Client: The target is a Micromonospora flavin reductase like domain-containing protein: MTQRHAPLKPLWVCTADLLNWPCENAKLELVADYEHDRRHLAVDLTALMRQATDDLTRLYSEPPDPAEMHIRFLGWLRSVRNV

My starting nanobody is: EVQLVESGGGVVQPGGSLRLSCAASGFTLSTYDMYWYRQAAGIERELIASIYPNGLTGYVDSVKGRFTISRDNSENTMYLQMNSLRAEDTGLYYCARPRIPLSPSNHNLPEDSVYWGQGTLVTVSS

Structure prediction before any mutation:
């Protein structure tokens, strides 16, 4: 059984390795899933970032830093290479 | 000293129910994020359920609607009510607490950054 690196909401921690989602393995899975559709990956990650920001705000009664969330969800896309 | 002791595991038929307990000592359970993990043979452990000081809860899709996390602050104990059990739910179940309180800026939970107990075994078989 192959374990996917999915987020546990509302904390957005990877259920497999317990690191902030997307973890490094989740990024690999995302790149594979979006192999020829990099624009949709960025759009989908932006929507997930907004959901995660809302979730974390509810958990802690204060929002996470928007710059940190942007780096976490989108910043790594600059180094993504097509397979 | 922080201690977490799981109990309530056992053997049950598919479709059955079990209630797991996590007795906490050395801290006030209701002031920390608390988690349930499970580990099947040959697989890395999986984080499956969470409860937070403000009462919010979270579940992975595979248990959502079947498992319910809760706590009893007067007993300093967390629970996992597991209904409609399936063979794939077989495994060793652990409760866990982060070593440091989490925040919007720091909510990473690597293995060496949580306390956990020794686990309680759940076997779902016909």

How does it sit?

Consultant: Its framework meets target loop residues L8, T15 and L18. CDR2 covers target P10 and helical R58 and L59, while CDR3 reaches target L11, L18 to N20, and Y60. All structures and binding effects here are computed, not measured. Numbering is sequential, not an antibody scheme, and residues are the binder's unless labelled target.

Client: D33 and S105 graze target Y60 and E68, respectively. H107 contacts target L11, N20 and L56 and hydrogen-bonds to target R72. Assume D33T+S105K+H107T is introduced. Is binding predicted to drop?

Consultant: Yes, steeply, with no reliable pose. Threonine may be too short to replace histidine's contacts.

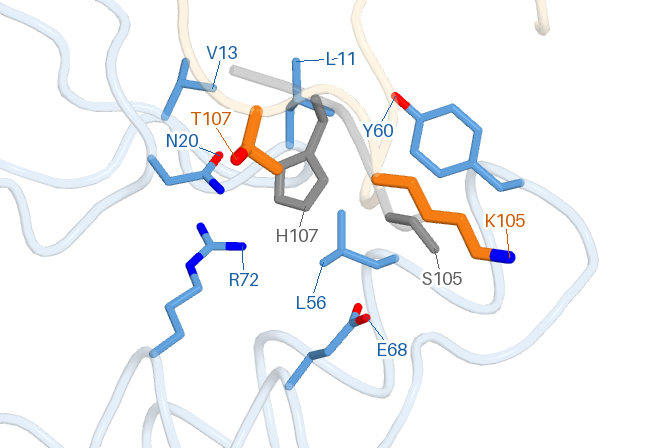
H107T and S105K near target L11, N20, E68 and R72, with old side chains gray, new ones orange and target residues blue. Each close-up shows one of several predicted models, with close polar atoms joined by dashes; the text counts only contacts that most of the models share.

Client: Like D33, S103 brushes target Y60. L109 touches target L11 and shares a backbone hydrogen bond with target L18. Is D33E+S103A+L109V harmful or helpful?

Consultant: Very harmful, by prediction. The pose is uncertain, but valine's branching might strain that backbone pairing.

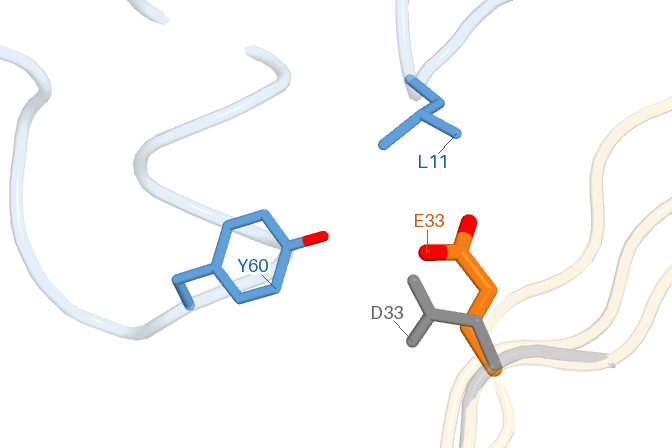
D33E overlaid on the earlier pose, near target L11 and Y60.

Client: L56 lies against target R58 and L59, L102 against target L11 and Y60. N108 touches target L19 and hydrogen-bonds to target N20's backbone. True or false: L56I+L102V+N108S binds less tightly than the start.

Consultant: True, as modelled. No dependable pose emerges, though the shorter CDR3 side chains may lose reach.

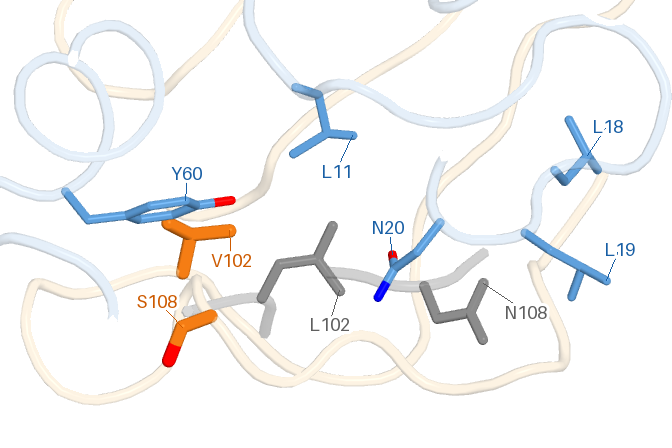
N108S and L102V overlaid near target L11, L19, N20 and Y60.

Client: N54 hydrogen-bonds to target R58's backbone, T57 skims target P10, and L109 pairs with target L18. Does N54Y+T57L+L109M improve affinity?

Consultant: No, predicted affinity is far poorer and the placement unclear. Tyrosine probably cannot reproduce asparagine's bond.

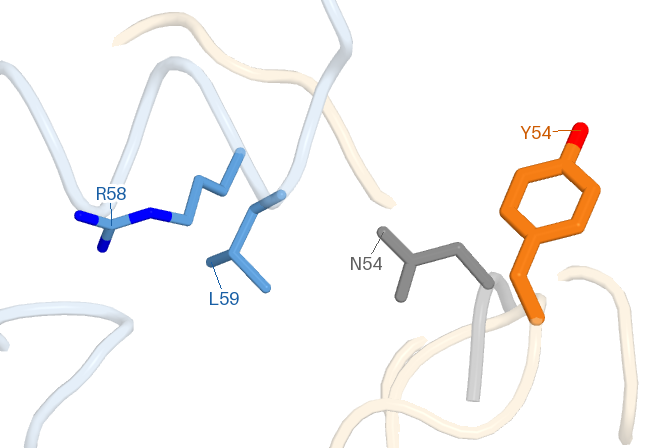
N54Y overlaid near target R58 and L59.

Client: P104 rests on target Y60, E62 and P64, while H107 and L109 share target L11. Say whether P104E+H107A+L109V raises binding.

Consultant: It doesn't; predicted binding falls sharply, without a settled pose. Glutamate might repel target E62, and alanine cannot make histidine's hydrogen bond.

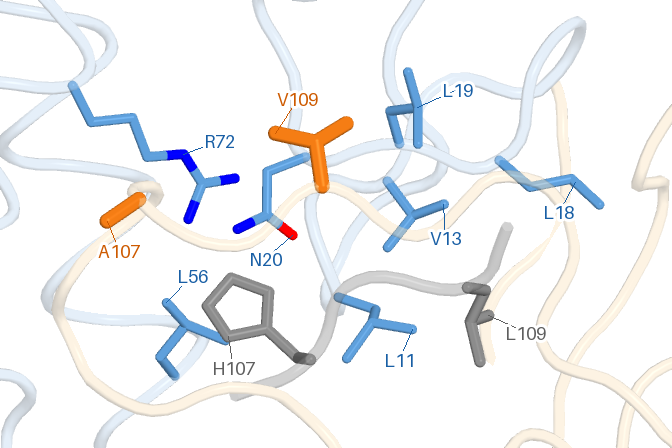
H107A and L109V overlaid near target L11, L18 and R72.

Client: L56 meets the target helix, H107 reaches target R72, and V114 has no steady contact. Is L56I+H107N+V114Q a stronger or weaker binder?

Consultant: Stronger, by prediction, so it becomes the best design so far. I56 adds target P10, N107 hydrogen-bonds to target N20 and target L11's backbone, and Q114 grazes target L18. L109 loses target L11. The added packing and compact amide may both help, but neither is isolated.

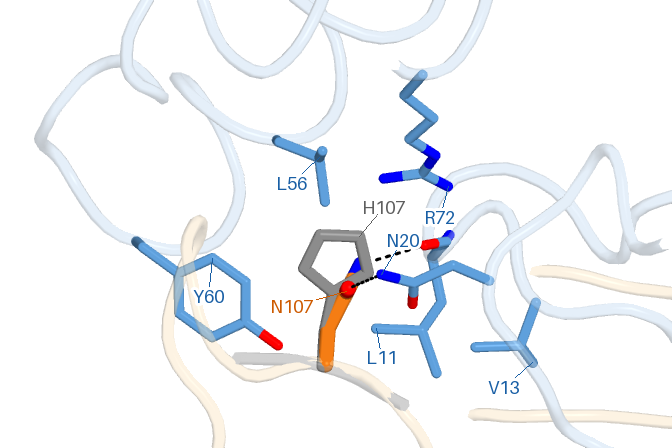
H107N near target L11, N20 and R72.

Client: On that design, Y59 skims target L8 and K9, S103 brushes target Y60, and L109 pairs with target L18. With Y59L+S103N+L109W, is binding predicted to drop?

Consultant: Yes, greatly. The pose is unresolved; tryptophan may crowd the paired backbones.

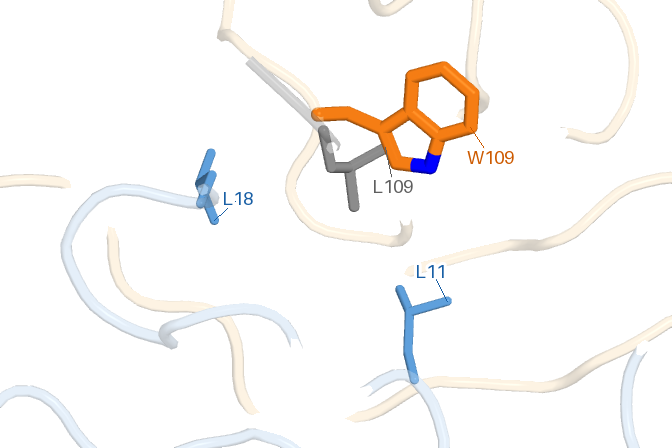
L109W overlaid near target L11 and L18.

Client: Y32 has no steady contact, N107 bonds to target L11 and N20, and L109 to target L18. Does Y32A+N107I+L109P harm or help?

Consultant: It harms predicted binding severely, leaving no credible pose. Isoleucine lacks a polar side chain and proline a backbone NH, so hydrogen bonds probably suffer.

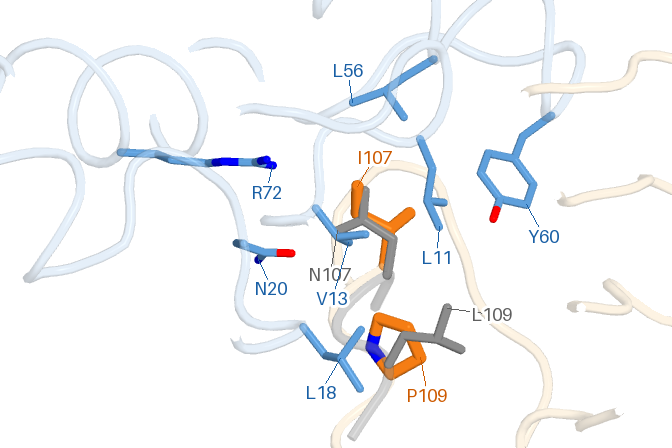
N107I and L109P near target L11, L18 and N20.

Client: N54 bonds to target R58, while T57 and S103 graze target P10 and Y60. True or false: N54L+T57G+S103Y loosens binding.

Consultant: True, by a wide predicted margin. Placement is doubtful, but leucine's inability to replace the amide's hydrogen bond may matter.

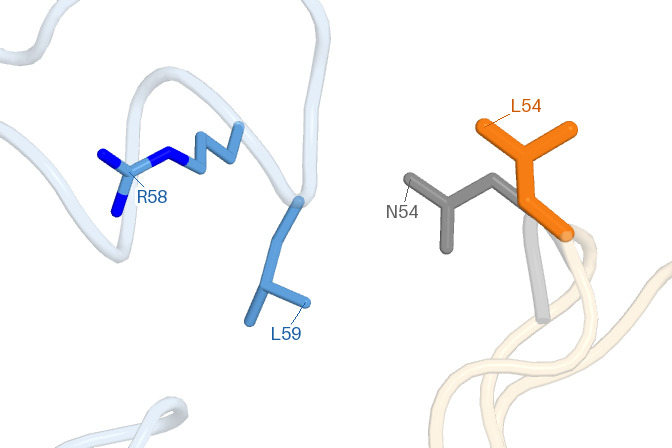
N54L overlaid near target R58 and L59.

Client: Y52 covers target P10 and L59. L109 pairs with target L18, which P110 brushes. Does Y52W+L109I+P110F give better affinity?

Consultant: No, computed affinity is much poorer, with no clear pose. The larger rings may not fit.

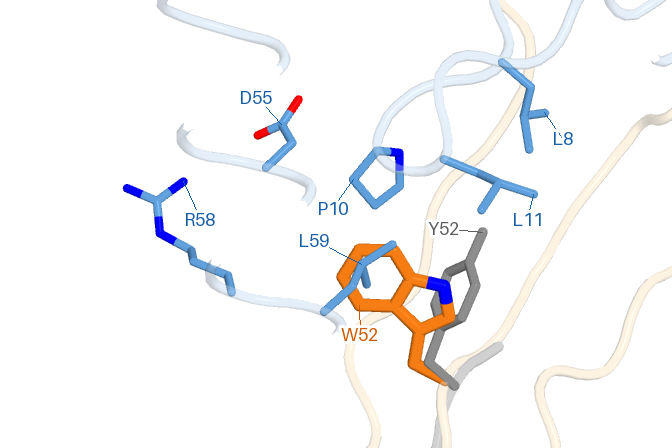
Y52W overlaid near target P10 and L59.

Client: Y32 and R99 lack steady contacts, and N54 bonds to target R58. Say whether Y32A+N54S+R99V raises binding.

Consultant: It doesn't; predicted binding drops heavily. L109 regains target L11, but S54 holds no contact, E46 leaves target Q3, and L47 loses its backbone bond to target T15. Serine seems too short, though the other edits could act indirectly.

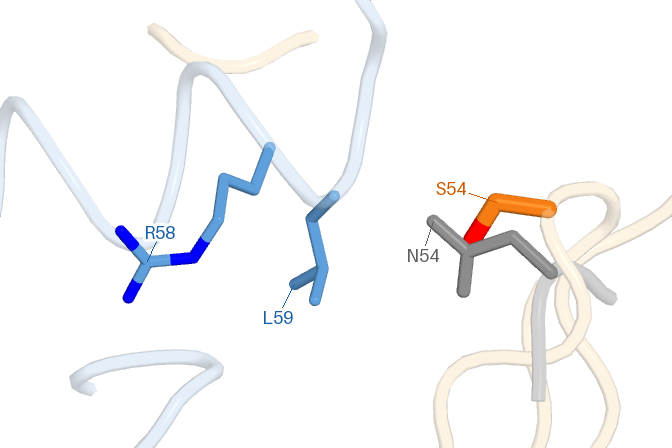
N54S near target R58 and L59.

Client: Y52 covers target P10 and L59, P104 meets target Y60 and E62 to P64, and P110 skims target L18. Is Y52V+P104Y+P110Y stronger or weaker?

Consultant: Much weaker, by prediction, and not reliably placed. Valine may leave a gap, and losing two prolines may slacken CDR3.

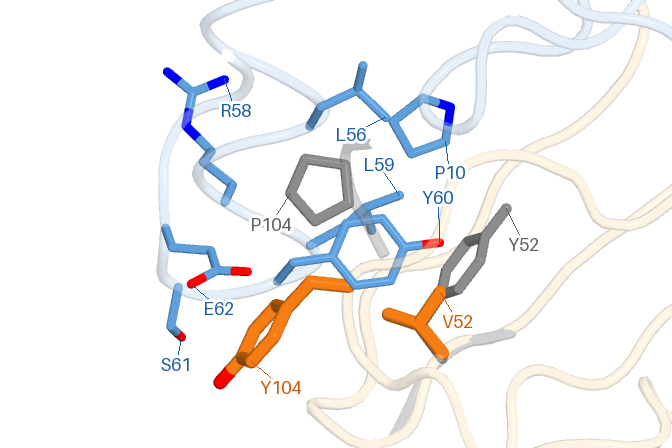
P104Y and Y52V overlaid near target P10, L59 and Y60.

Client: Y59 grazes target L8 and K9, L102 touches target L11 and Y60, and N107 bonds to target L11 and N20. Assuming Y59E+L102Y+N107Y, is binding expected to drop?

Consultant: Yes, sharply. Without a trustworthy pose, crowding around target L11 is only a guess.

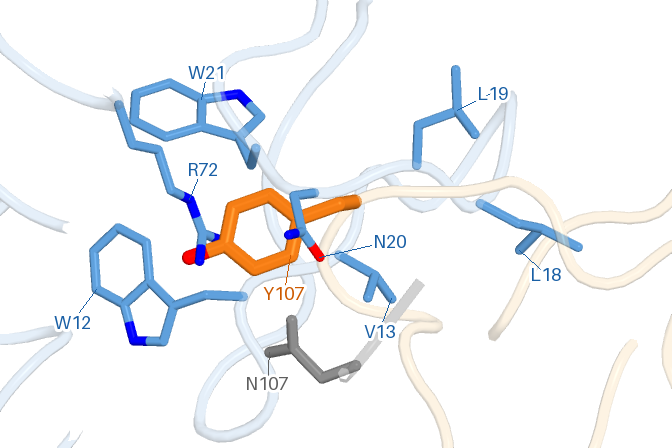
N107Y overlaid near target V13, N20 and W21.

Client: T57 and E111 brush target P10 and L18, and N107 has those same two bonds. Is T57S+N107S+E111D harmful or helpful?

Consultant: Very harmful in the prediction, with placement uncertain. Conservative as these edits look, serine may fall short of asparagine's partners.

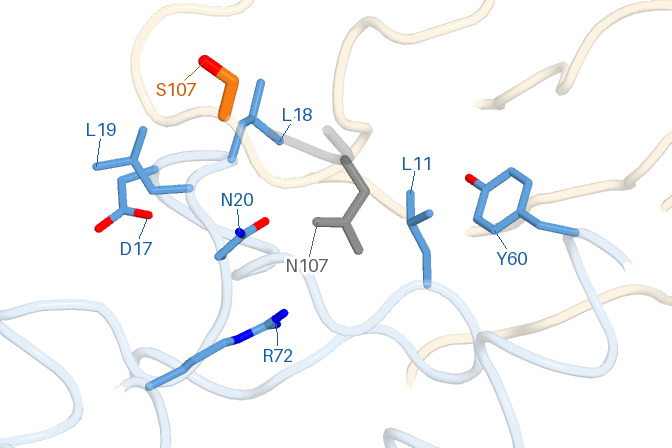
N107S overlaid near target L11 and N20.

Client: Y52 and I56 share target P10 and L59, and G58 skims target L8 to P10. True or false: Y52I+I56L+G58W binds less tightly.

Consultant: True, far less as modelled, with no firm pose. Losing tyrosine's ring or adding bulk at glycine could spoil CDR2's fit.

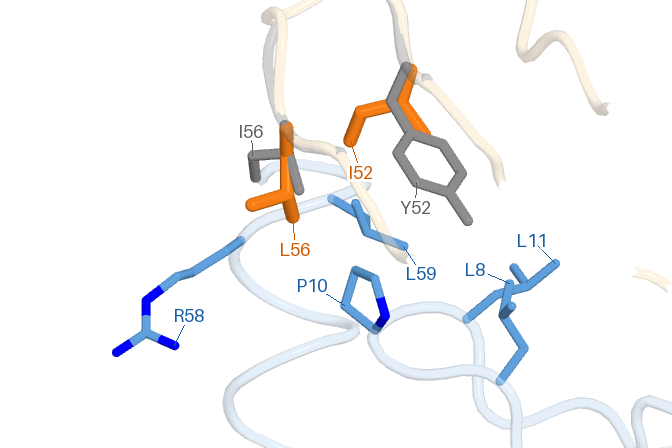
Y52I and I56L overlaid near target P10, R58 and L59.

Client: I100 and S113 lack steady contacts, and P110 grazes target L18. Does I100V+P110R+S113L give better affinity than the best design so far?

Consultant: Yes, predicted affinity improves, and these edits carry forward. R110 lies against target L18 and L19 and forms a backbone bond with target L18, which L113 also contacts. V100 stays unengaged. P104 loses target P63 and P64, and N107 its bond to target L11. Replacing proline supplies a backbone NH, which, with more nonpolar cover for target L18, plausibly outweighs those losses.

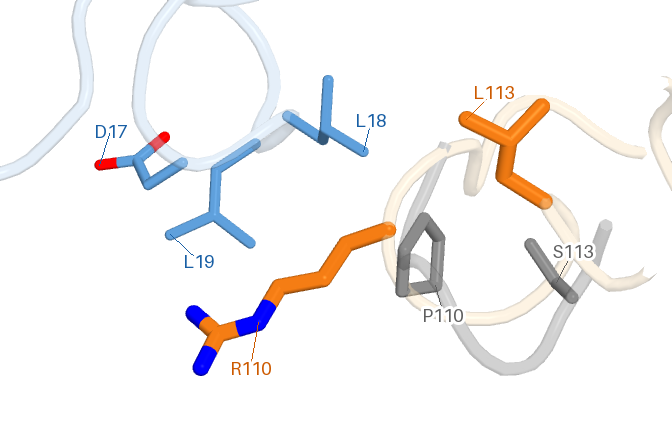
P110R and S113L near target D17, L18 and L19.

Client: In that design, R99, V100 and Q114 have no steady target contact. Say whether R99V+V100I+Q114L raises binding.

Consultant: It doesn't; predicted binding plunges. The new residues make no steady contact either, yet the pose shifts. D33 gains a hydrogen bond to target Y60, and N54 to target L59 and S61, while Y35 loses target L11 and L47 loses target T15. Direct contacts don't explain the shift; CDR3's shape may change.

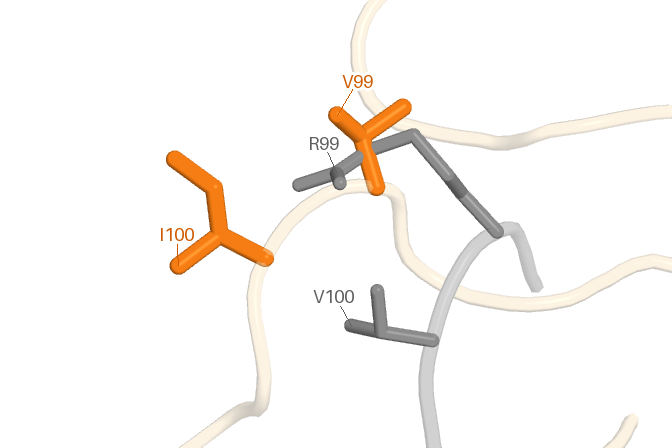
R99V and V100I, with no target residue close enough to draw.

Client: N54 bonds to target R58, N107 now only grazes target L11, N20 and Y60, and L109 touches target V13. Is N54G+N107I+L109P stronger or weaker?

Consultant: Far weaker, as computed, with no convincing pose. Glycine removes the bonding amide, and proline may distort CDR3.

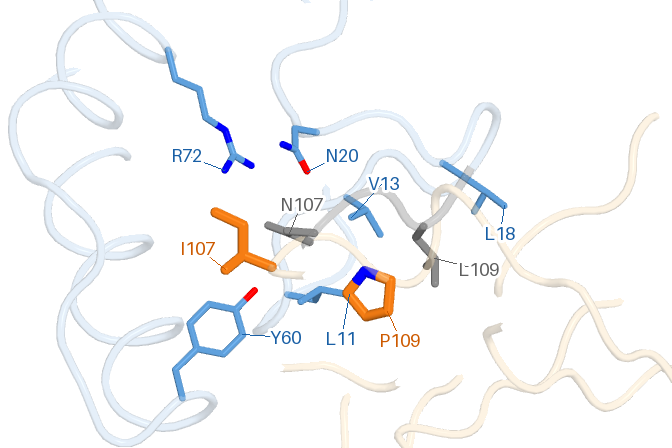
N107I and L109P overlaid near target V13, L18 and N20.

Client: Which design is best overall?

Consultant: The one carrying L56I+H107N+V114Q and I100V+P110R+S113L. It is predicted to bind far better than the start, with moderate confidence in its interface: EVQLVESGGGVVQPGGSLRLSCAASGFTLSTYDMYWYRQAAGIERELIASIYPNGITGYVDSVKGRFTISRDNSENTMYLQMNSLRAEDTGLYYCARPRVPLSPSNNNLREDLQYWGQGTLVTVSS

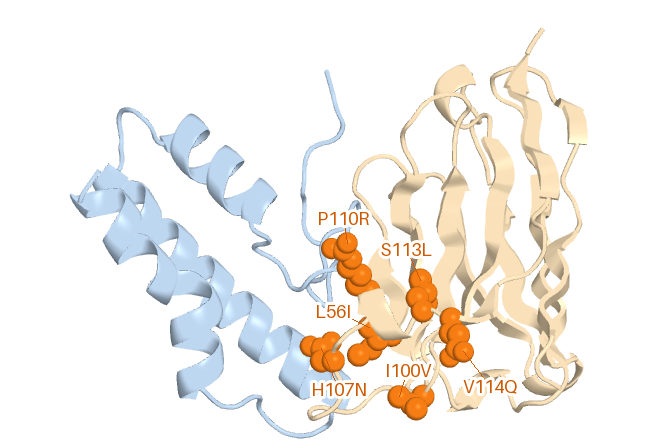
The final complex, target pale blue and binder pale orange, with side chains changed from the start as orange spheres.

Client: What does this target want from a binder?

Consultant: The predictions favor nonpolar cover for its leucines: Y37, L47 and L113 on target L18, Y35 and Y52 on target L11, and Y52, I56 and L102 around target L59, with P104 against target Y60. They also favor backbone bonds from L47 to target T15 and R110 to target L18, plus compact amides at 54 and 107.

Since edits come in groups, single-position lessons are inferences. The predictions argue against replacing Y52, N54 or L109, resizing L102, or putting very small or hydrophobic side chains at 107. They also favor keeping R99, although it makes no steady target contact.